Reading a minibinder's interface with Cas2

The target is the CRISPR-associated endoribonuclease Cas2 from Bacteroidota: MWVLVFFDLPTETKKDKKHYATFRKKIMSDGFAMFQFSMYIRHCNSKENADVHVKRVKSILPPDGNVGIMCITDKQFGMMEIFKGQDLVDPPDTPQQLELF

The starting design is a helical minibinder of 88 residues: SRREAKRTFYKRAISALKDHLAGMRKHGPDPKVDAIMRIELKQILSEIISEERLREAAAQLEKMNHAQLYATGEKLLAYAQRKLAALN

Backbone model:
Amino acid sequence: MWVLVFFDLPTETKKDKKHYATFRKKIMSDGFAMFQFSMYIRHCNSKENADVHVKRVKSILPPDGNVGIMCITDKQFGMMEIFKGQDLVDPPDTPQQLELF
Amino acid sequence: SRREAKRTFYKRAISALKDHLAGMRKHGPDPKVDAIMRIELKQILSEIISEERLREAAAQLEKMNHAQLYATGEKLLAYAQRKLAALN
């Protein structure tokens, strides 16, 4: 199961920018990845785990702006298409072997 | 305390790694899954290694295939588990 968090937050004032940065930092430290601009995604191993992360996002909502939270199945995620402009984004070529950290 | 903050960080990193590794197993090789895993690994590493080393790691992560990303995720998970155990 995947949890999607998408938002439209004000960024006009210093206070707005601080709330924006704080919200992003908190969801990222909870294991959400920035998948698209203002759309963050996390894999959850179960519905129960997804519910935990949904509750955490709800507990850290910024005071202003709009935040949407949606759960999708692994099948629905697999059906997702991503475009760069009008072209569908292809998988990368097979990578060369690299030194690990 | 700094010790408590590090403990919280490693607990959350472990949870995130376990879940994203499970996603990689469920989907297999998938450019969306692999892209998300690269982002997740970079986010965790940014708290552990220097900015210079992170740039090098990010370049390596970008070139990794699904199997290499999975193995890297397993290594980072093991590292995080050892670090958390050392903080208890």

The site on Cas2 pairs a hydrophobic patch (Trp2, Phe35, Ile41, Phe77, Met80 and Ile82) with polar residues such as Arg42, His43, Asn49 and Asp74. The binder meets it mainly through its first two helices. Every structure and outcome here is computed rather than measured. Each mutant of the binder is compared with the baseline, the best design so far.

Is the K26M/K32H mutant predicted to gain or lose affinity? It loses a great deal. In the baseline, Lys26 on helix 1 forms a salt bridge with target Asp74, while Lys32 on helix 2 lies against target Phe35, Phe77, Met80 and Ile82 and hydrogen-bonds to the Met80 backbone. The mutant cannot be placed reliably, and either lost lysine could be responsible.

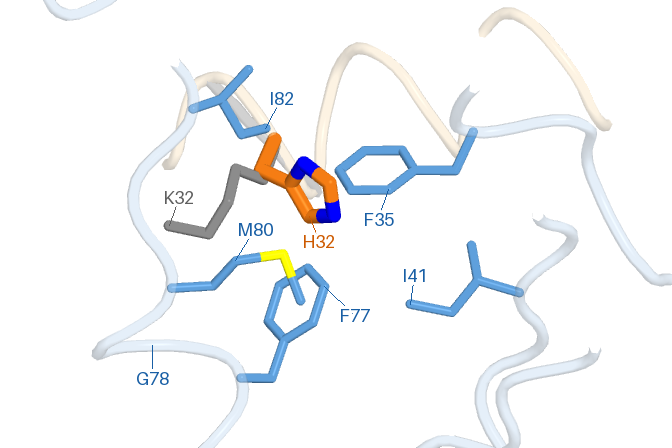
K32H overlaid on the baseline pose near target Phe35, Phe77 and Met80, with the old side chain gray, the new one orange and target residues blue. Dashes in these pictures mark polar contacts in a single prediction; the discussion ignores those that don't recur across predictions.

Is K32L a predicted improvement? No, it is a step backward, with no dependable pose. Leucine is hydrophobic like the patch, but lysine offers both a long greasy stem and a tip that donates hydrogen bonds. That combination probably matters beside the backbone of target Met80.

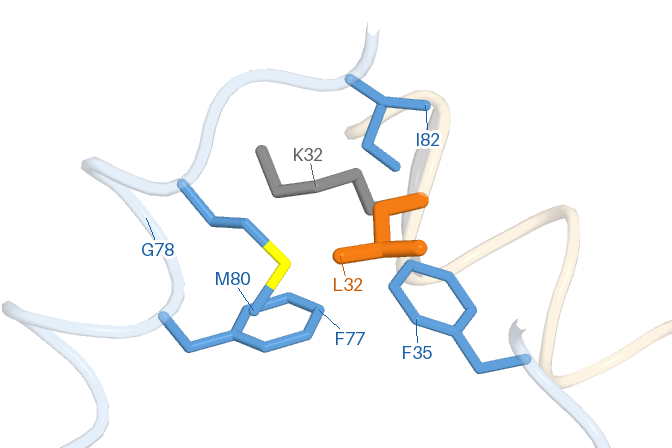
K32L overlaid on the baseline pose, among target Phe35, Phe77, Met80 and Ile82.

Is D19Y likely to hurt the interaction? Yes, the prediction is far worse. Asp19, on the binder's first helix, makes a salt bridge with target Arg42, a backbone hydrogen bond with His43 and a hydrogen bond with Asn49. Tyrosine leaves the docking uncertain, perhaps because its ring is too large for this polar corner.

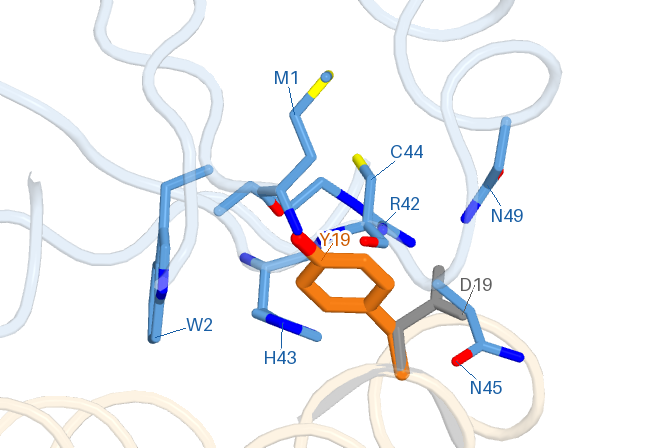
D19Y overlaid on the baseline pose, near target Arg42, His43 and Asn49.

Would D19S be a step backward? No, in the model it is more like standing still. Serine gives up the salt bridge and the link to target Asn49, but hydrogen-bonds to Arg42 and keeps the backbone bond to His43. Binder Lys26 and Val33 also gain packing against target Asp74 and Trp2, respectively. A small polar residue seems sufficient, even uncharged, though the baseline keeps Asp19.

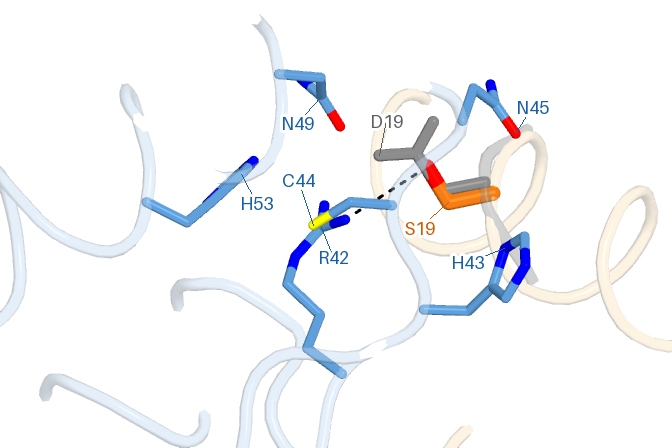
D19S beside target Arg42, His43 and Asn49.

Does E40D gain or lose predicted affinity? It loses heavily. Glu40 on binder helix 2 rests against target Gly31, and with aspartate no convincing complex emerges. The shorter side chain may hold its charge in an awkward place, but that modest contact does not explain so large a drop.

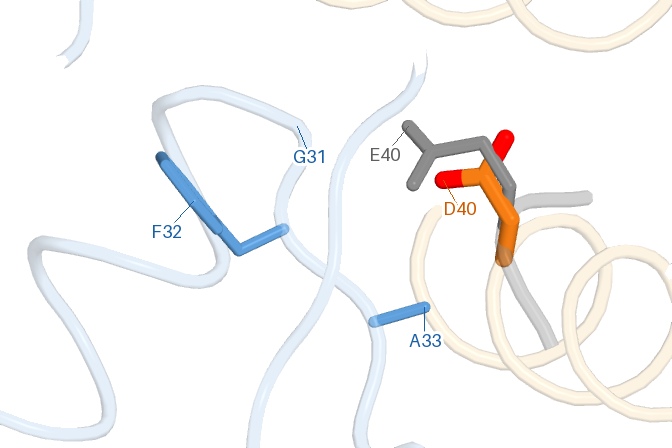
E40D with target Gly31, Phe32 and Ala33.

Is K26T/Q60Y expected to improve on the baseline? No, it ranks lower, and its placement is unclear. Threonine cannot keep the salt bridge to target Asp74. Tyrosine replaces a helix 3 glutamine that touches target Leu98 and hydrogen-bonds to the Glu99 backbone. The two effects cannot be separated.

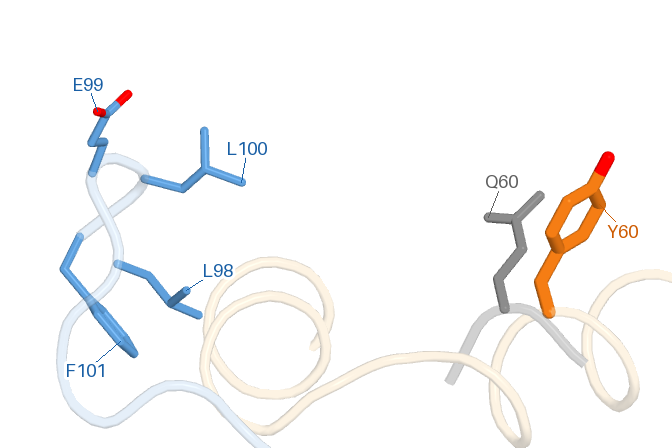
Q60Y beside target Leu98, Glu99 and Phe101.

Is L45E likely to harm binding? No, the predicted interaction stays about the same. Leu45 on binder helix 2 leans on target Phe101, whereas glutamate finds no lasting partner. The binder shifts, and its Gln60 stops packing against target Leu98. These contacts with the target's tail appear dispensable, but the mutation is not kept.

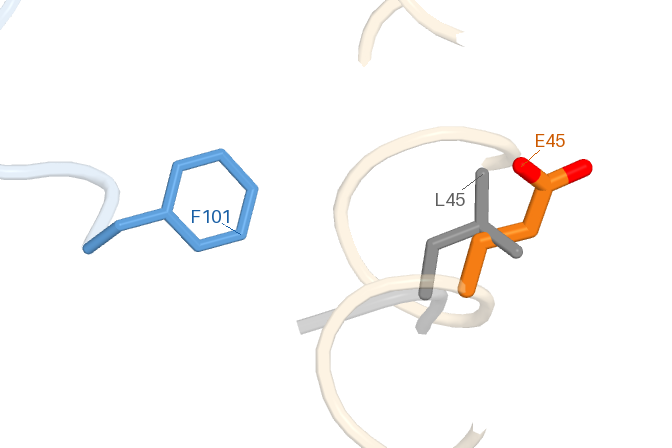
L45E and target Phe101.

Would G23Q set the binder back? Yes, modelled binding worsens sharply. Gly23 on binder helix 1 only grazes target His43, and the glutamine version has no trustworthy pose. Having no side chain may be what lets the helix approach closely here.

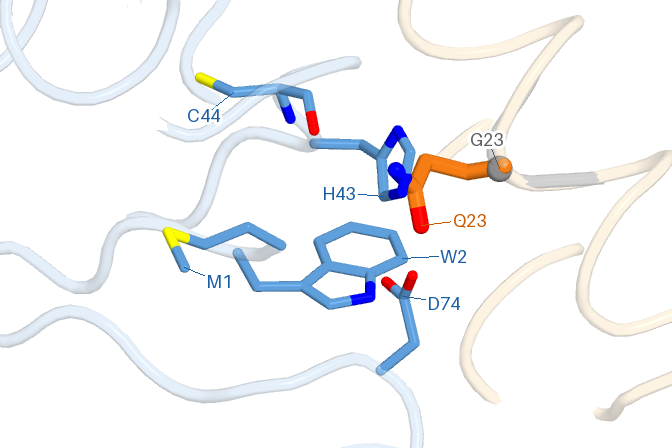
G23Q overlaid on the baseline pose, near target Trp2, His43 and Cys44.

Does Q43N lose or gain affinity in the prediction? It gains a great deal and becomes the baseline. Gln43 on binder helix 2 packs against target Met28 and hydrogen-bonds to the Phe32 backbone. Asparagine, one carbon shorter, only brushes target Met28, Phe32 and Ala33. The contacts do not explain the gain, though a shorter amide might let the helix settle more comfortably.

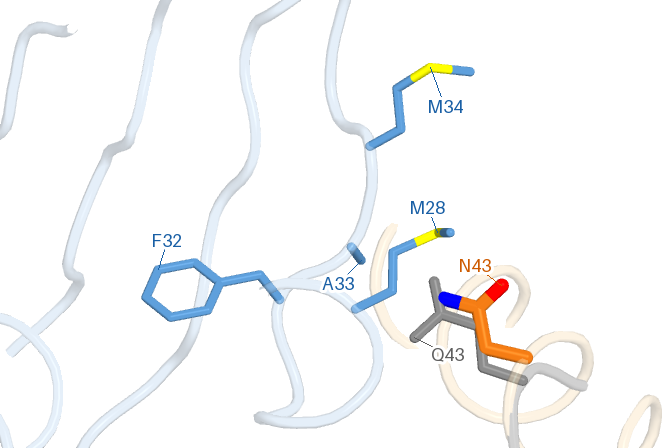
Q43N with target Met28, Phe32 and Ala33.

Is Q68E predicted to improve on this new baseline? No, the two are roughly equal, and Gln68 stays. Neither residue makes a persistent target contact from this spot on binder helix 4, so the added charge presumably has little to act on.

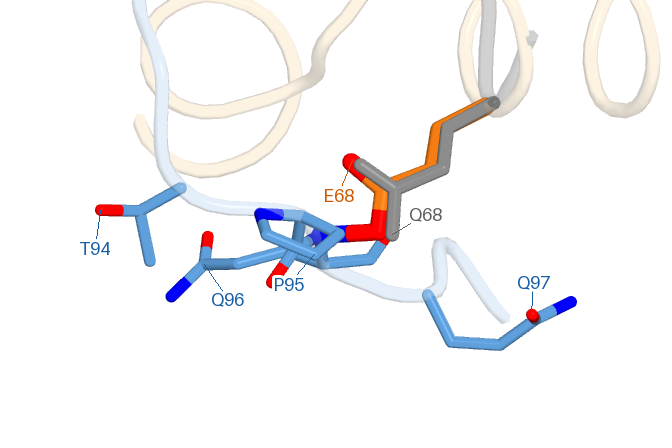
Q68E with target Pro95, Gln96 and Gln97.

Is N43M likely to hurt? Yes, the computed loss is large. Asparagine's light touch on target Met28, Phe32 and Ala33 gives way to an unresolved pose. Methionine and glutamine are both longer than asparagine and both fare much worse, suggesting that this position prefers a compact side chain.

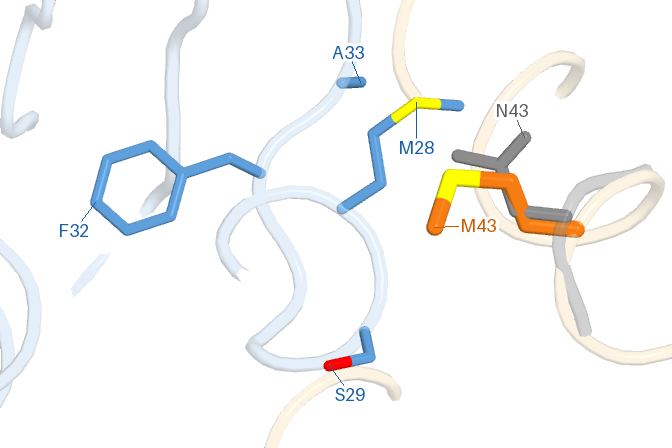
N43M near target Met28, Ser29 and Phe32.

Would I39E be a step backward? No, it is a predicted step forward, and it joins Q43N in the baseline. Ile39 on binder helix 2 sits against target Ala33, while glutamate just skims Ala33 and Met34. Meanwhile, binder Asn43 gains packing with target Met28 and a hydrogen bond to the Phe32 backbone. The benefit may therefore come indirectly, through a better seat for the next helical turn.

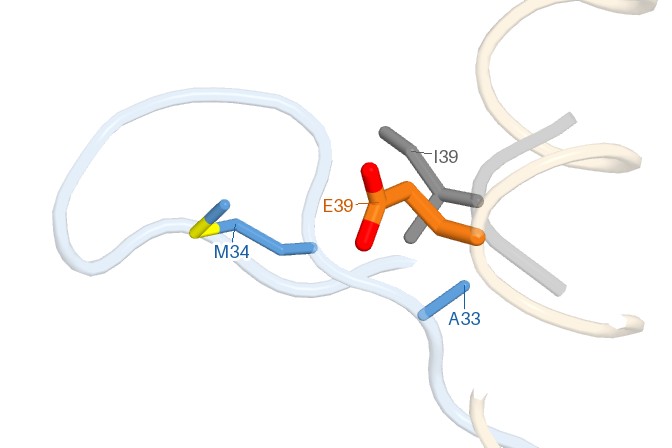
I39E beside target Ala33 and Met34.

Does H27T gain or lose modelled affinity? It loses. His27 on binder helix 1 hydrogen-bonds to target Trp2 and nestles against Trp2, Asp74 and Phe77. Threonine manages only a faint contact with target Phe77, and is probably too short to replace the ring.

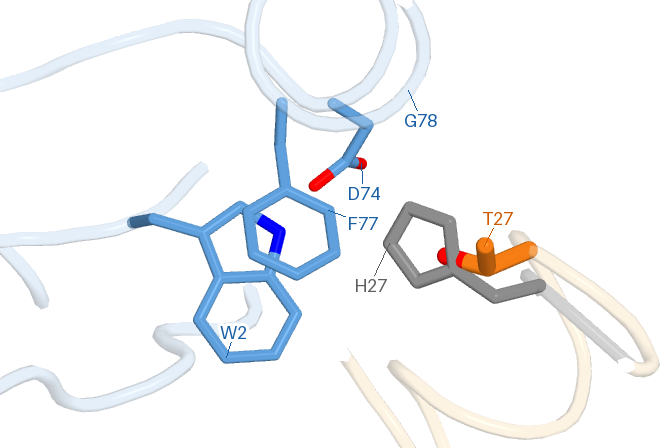
H27T among target Trp2, Asp74 and Phe77.

Is K32V/I36K an improvement in the prediction? No, it is a long step backward, without a reliable docking. Ile36 on binder helix 2 normally presses into target Trp2, Phe35, Ile41 and Phe77, so a lysine there would probably bury a charge. Valine, for its part, lacks the reach and the tip that binder Lys32 offers target Met80. Either mutation, or both, could cause the loss.

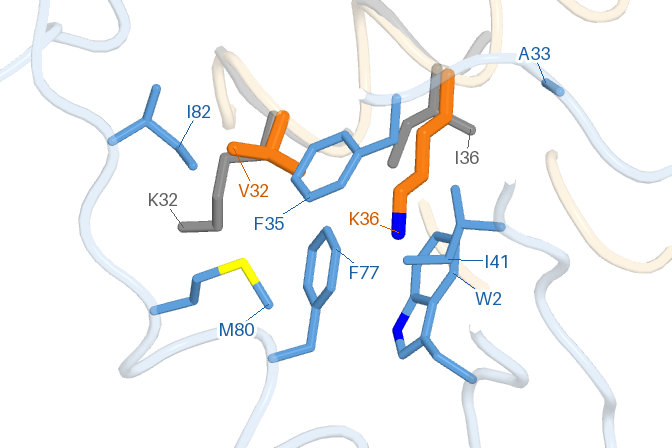
K32V/I36K overlaid on the baseline pose, among target Trp2, Phe35, Ile41, Phe77 and Met80.

Is H27F likely to hurt the interaction? Yes, it is predicted to hurt badly, and the binder's placement becomes doubtful. Phenylalanine supplies a ring, but a larger one that cannot make histidine's hydrogen bond to target Trp2. Together with the threonine result, this suggests that histidine's size and polarity both count.

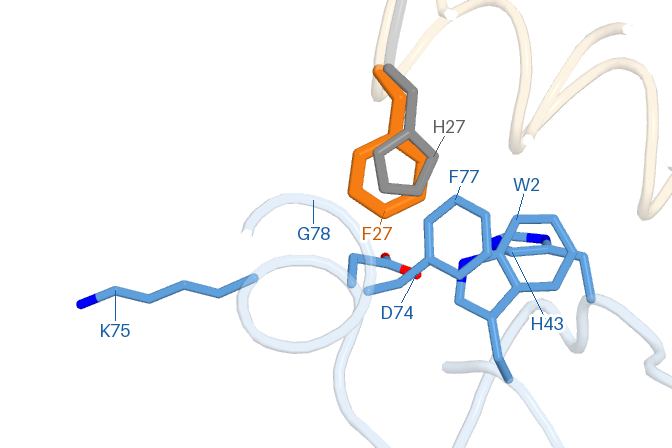
H27F overlaid on the baseline pose, near target Trp2, Asp74 and Phe77.

Would S15V/H20R set the binder back? Yes, computed binding is much weaker, with no clear pose. Both positions lie on binder helix 1. Ser15 hardly reaches target Arg42, whereas His20 lies against target Arg42 and His43 and hydrogen-bonds to the Gly31 backbone. A new arginine beside target Arg42 could be repelled, but the valine may share the blame.

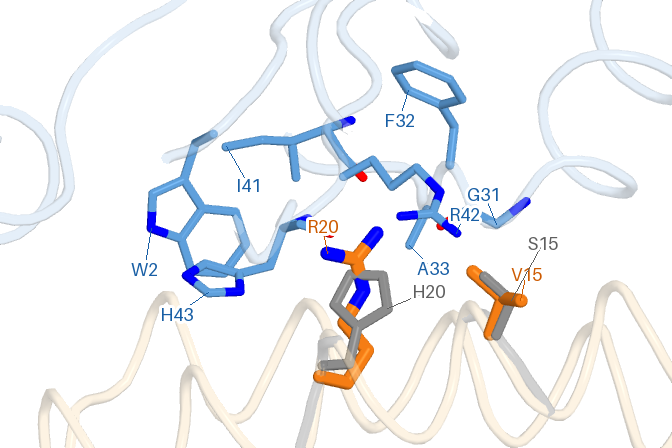
S15V/H20R overlaid on the baseline pose, near target Gly31, Arg42 and His43.

Does D19V/K63T gain or lose predicted affinity? It loses by a wide margin, and the complex is poorly defined. Valine's side chain can make neither aspartate's salt bridge nor serine's hydrogen bond to target Arg42. Threonine replaces Lys63 on binder helix 3, which rests on target Gln96. The result fits a need for polarity at position 19, although this mutant cannot isolate it.

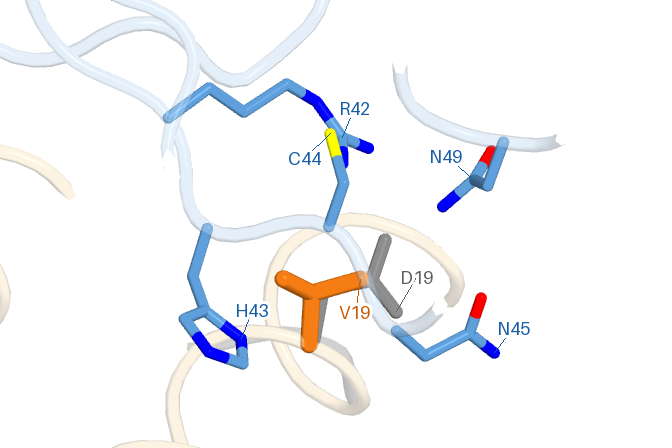
D19V overlaid on the baseline pose, beside target Arg42, His43 and Asn49.

Is E40L/E62K expected to be an improvement? Yes, and both mutations enter the baseline. Leucine keeps glutamate's contact with target Gly31 without carrying a charge there. On binder helix 3, Glu62 has no regular partner, while lysine lies against target Glu99, where a positive charge plausibly suits better. The pose shifts, costing binder Asn43 its hydrogen bond to target Phe32 and binder Lys63 its contact with target Gln96. The gain can be credited only to the pair.

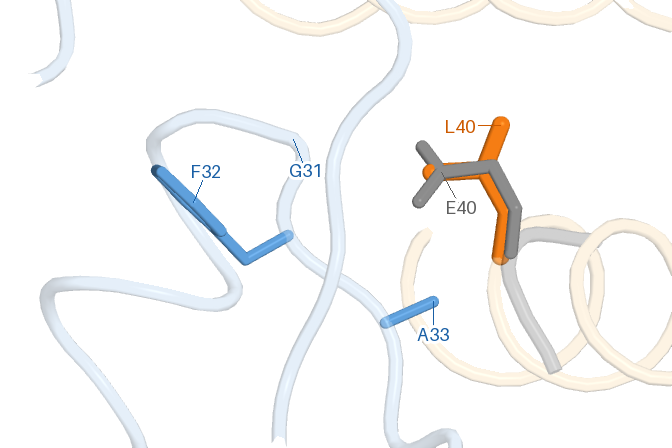
E40L beside target Gly31, Phe32 and Ala33.

Is E47D likely to harm the interaction? No, the prediction stays about level, and Glu47 is retained. This glutamate on binder helix 2 only glances off target Lys25, and aspartate makes no consistent contact. The binder moves and its Pro31 loses packing with target Pro91, apparently at little cost.

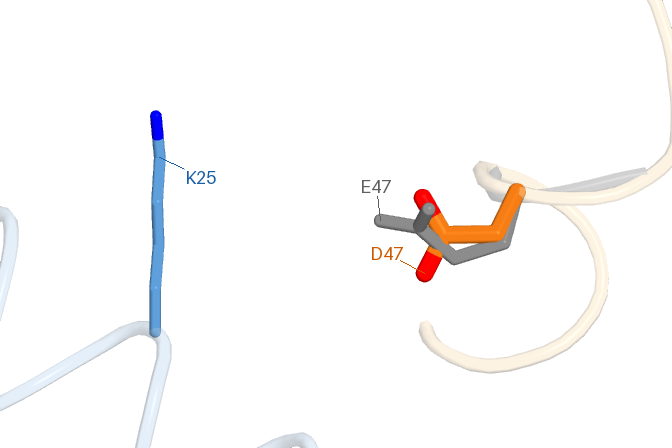
E47D and target Lys25.

The best design overall carries I39E/E40L/Q43N/E62K and ranks far above the start, with a confidently predicted interface: SRREAKRTFYKRAISALKDHLAGMRKHGPDPKVDAIMRELLKNILSEIISEERLREAAAQLKKMNHAQLYATGEKLLAYAQRKLAALN

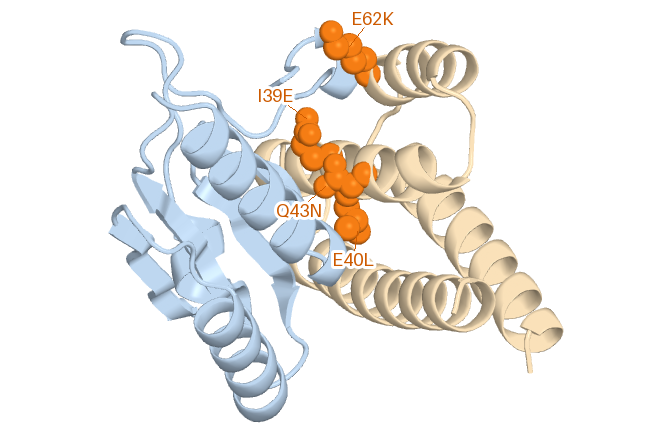
The whole final complex, with the target pale blue, the binder pale orange and the side chains that differ from the start shown as orange spheres.

So what does this Cas2 surface want from a binder? At the hydrophobic patch, the predictions favor keeping binder Ile36 against the target's aromatic rings, with Val33 alongside. They also favor Lys32, which in the final model combines packing with hydrogen bonds to the backbones of target Phe77 and Met80. Along binder helix 1, they favor a small polar residue at 19 facing target Arg42, glycine at 23 and histidine at 27 beside target Trp2. Binder His20 and Lys26 look worth keeping too, though they are only mutated in pairs with other positions.

Where binder helix 2 crosses the target stretch from Met28 to Met34, the predictions prefer a compact asparagine at 43 and glutamate at 39. Leucine at 40 does well when accompanied by lysine at 62, which meets target Glu99. Binder positions 45, 47 and 68 tolerate the mutations tried. The changes to avoid, by these predictions, are added bulk at 19 or 23, a longer side chain at 43, aspartate at 40, and replacements at 27 or 32 that give up the combination of packing and hydrogen bonding.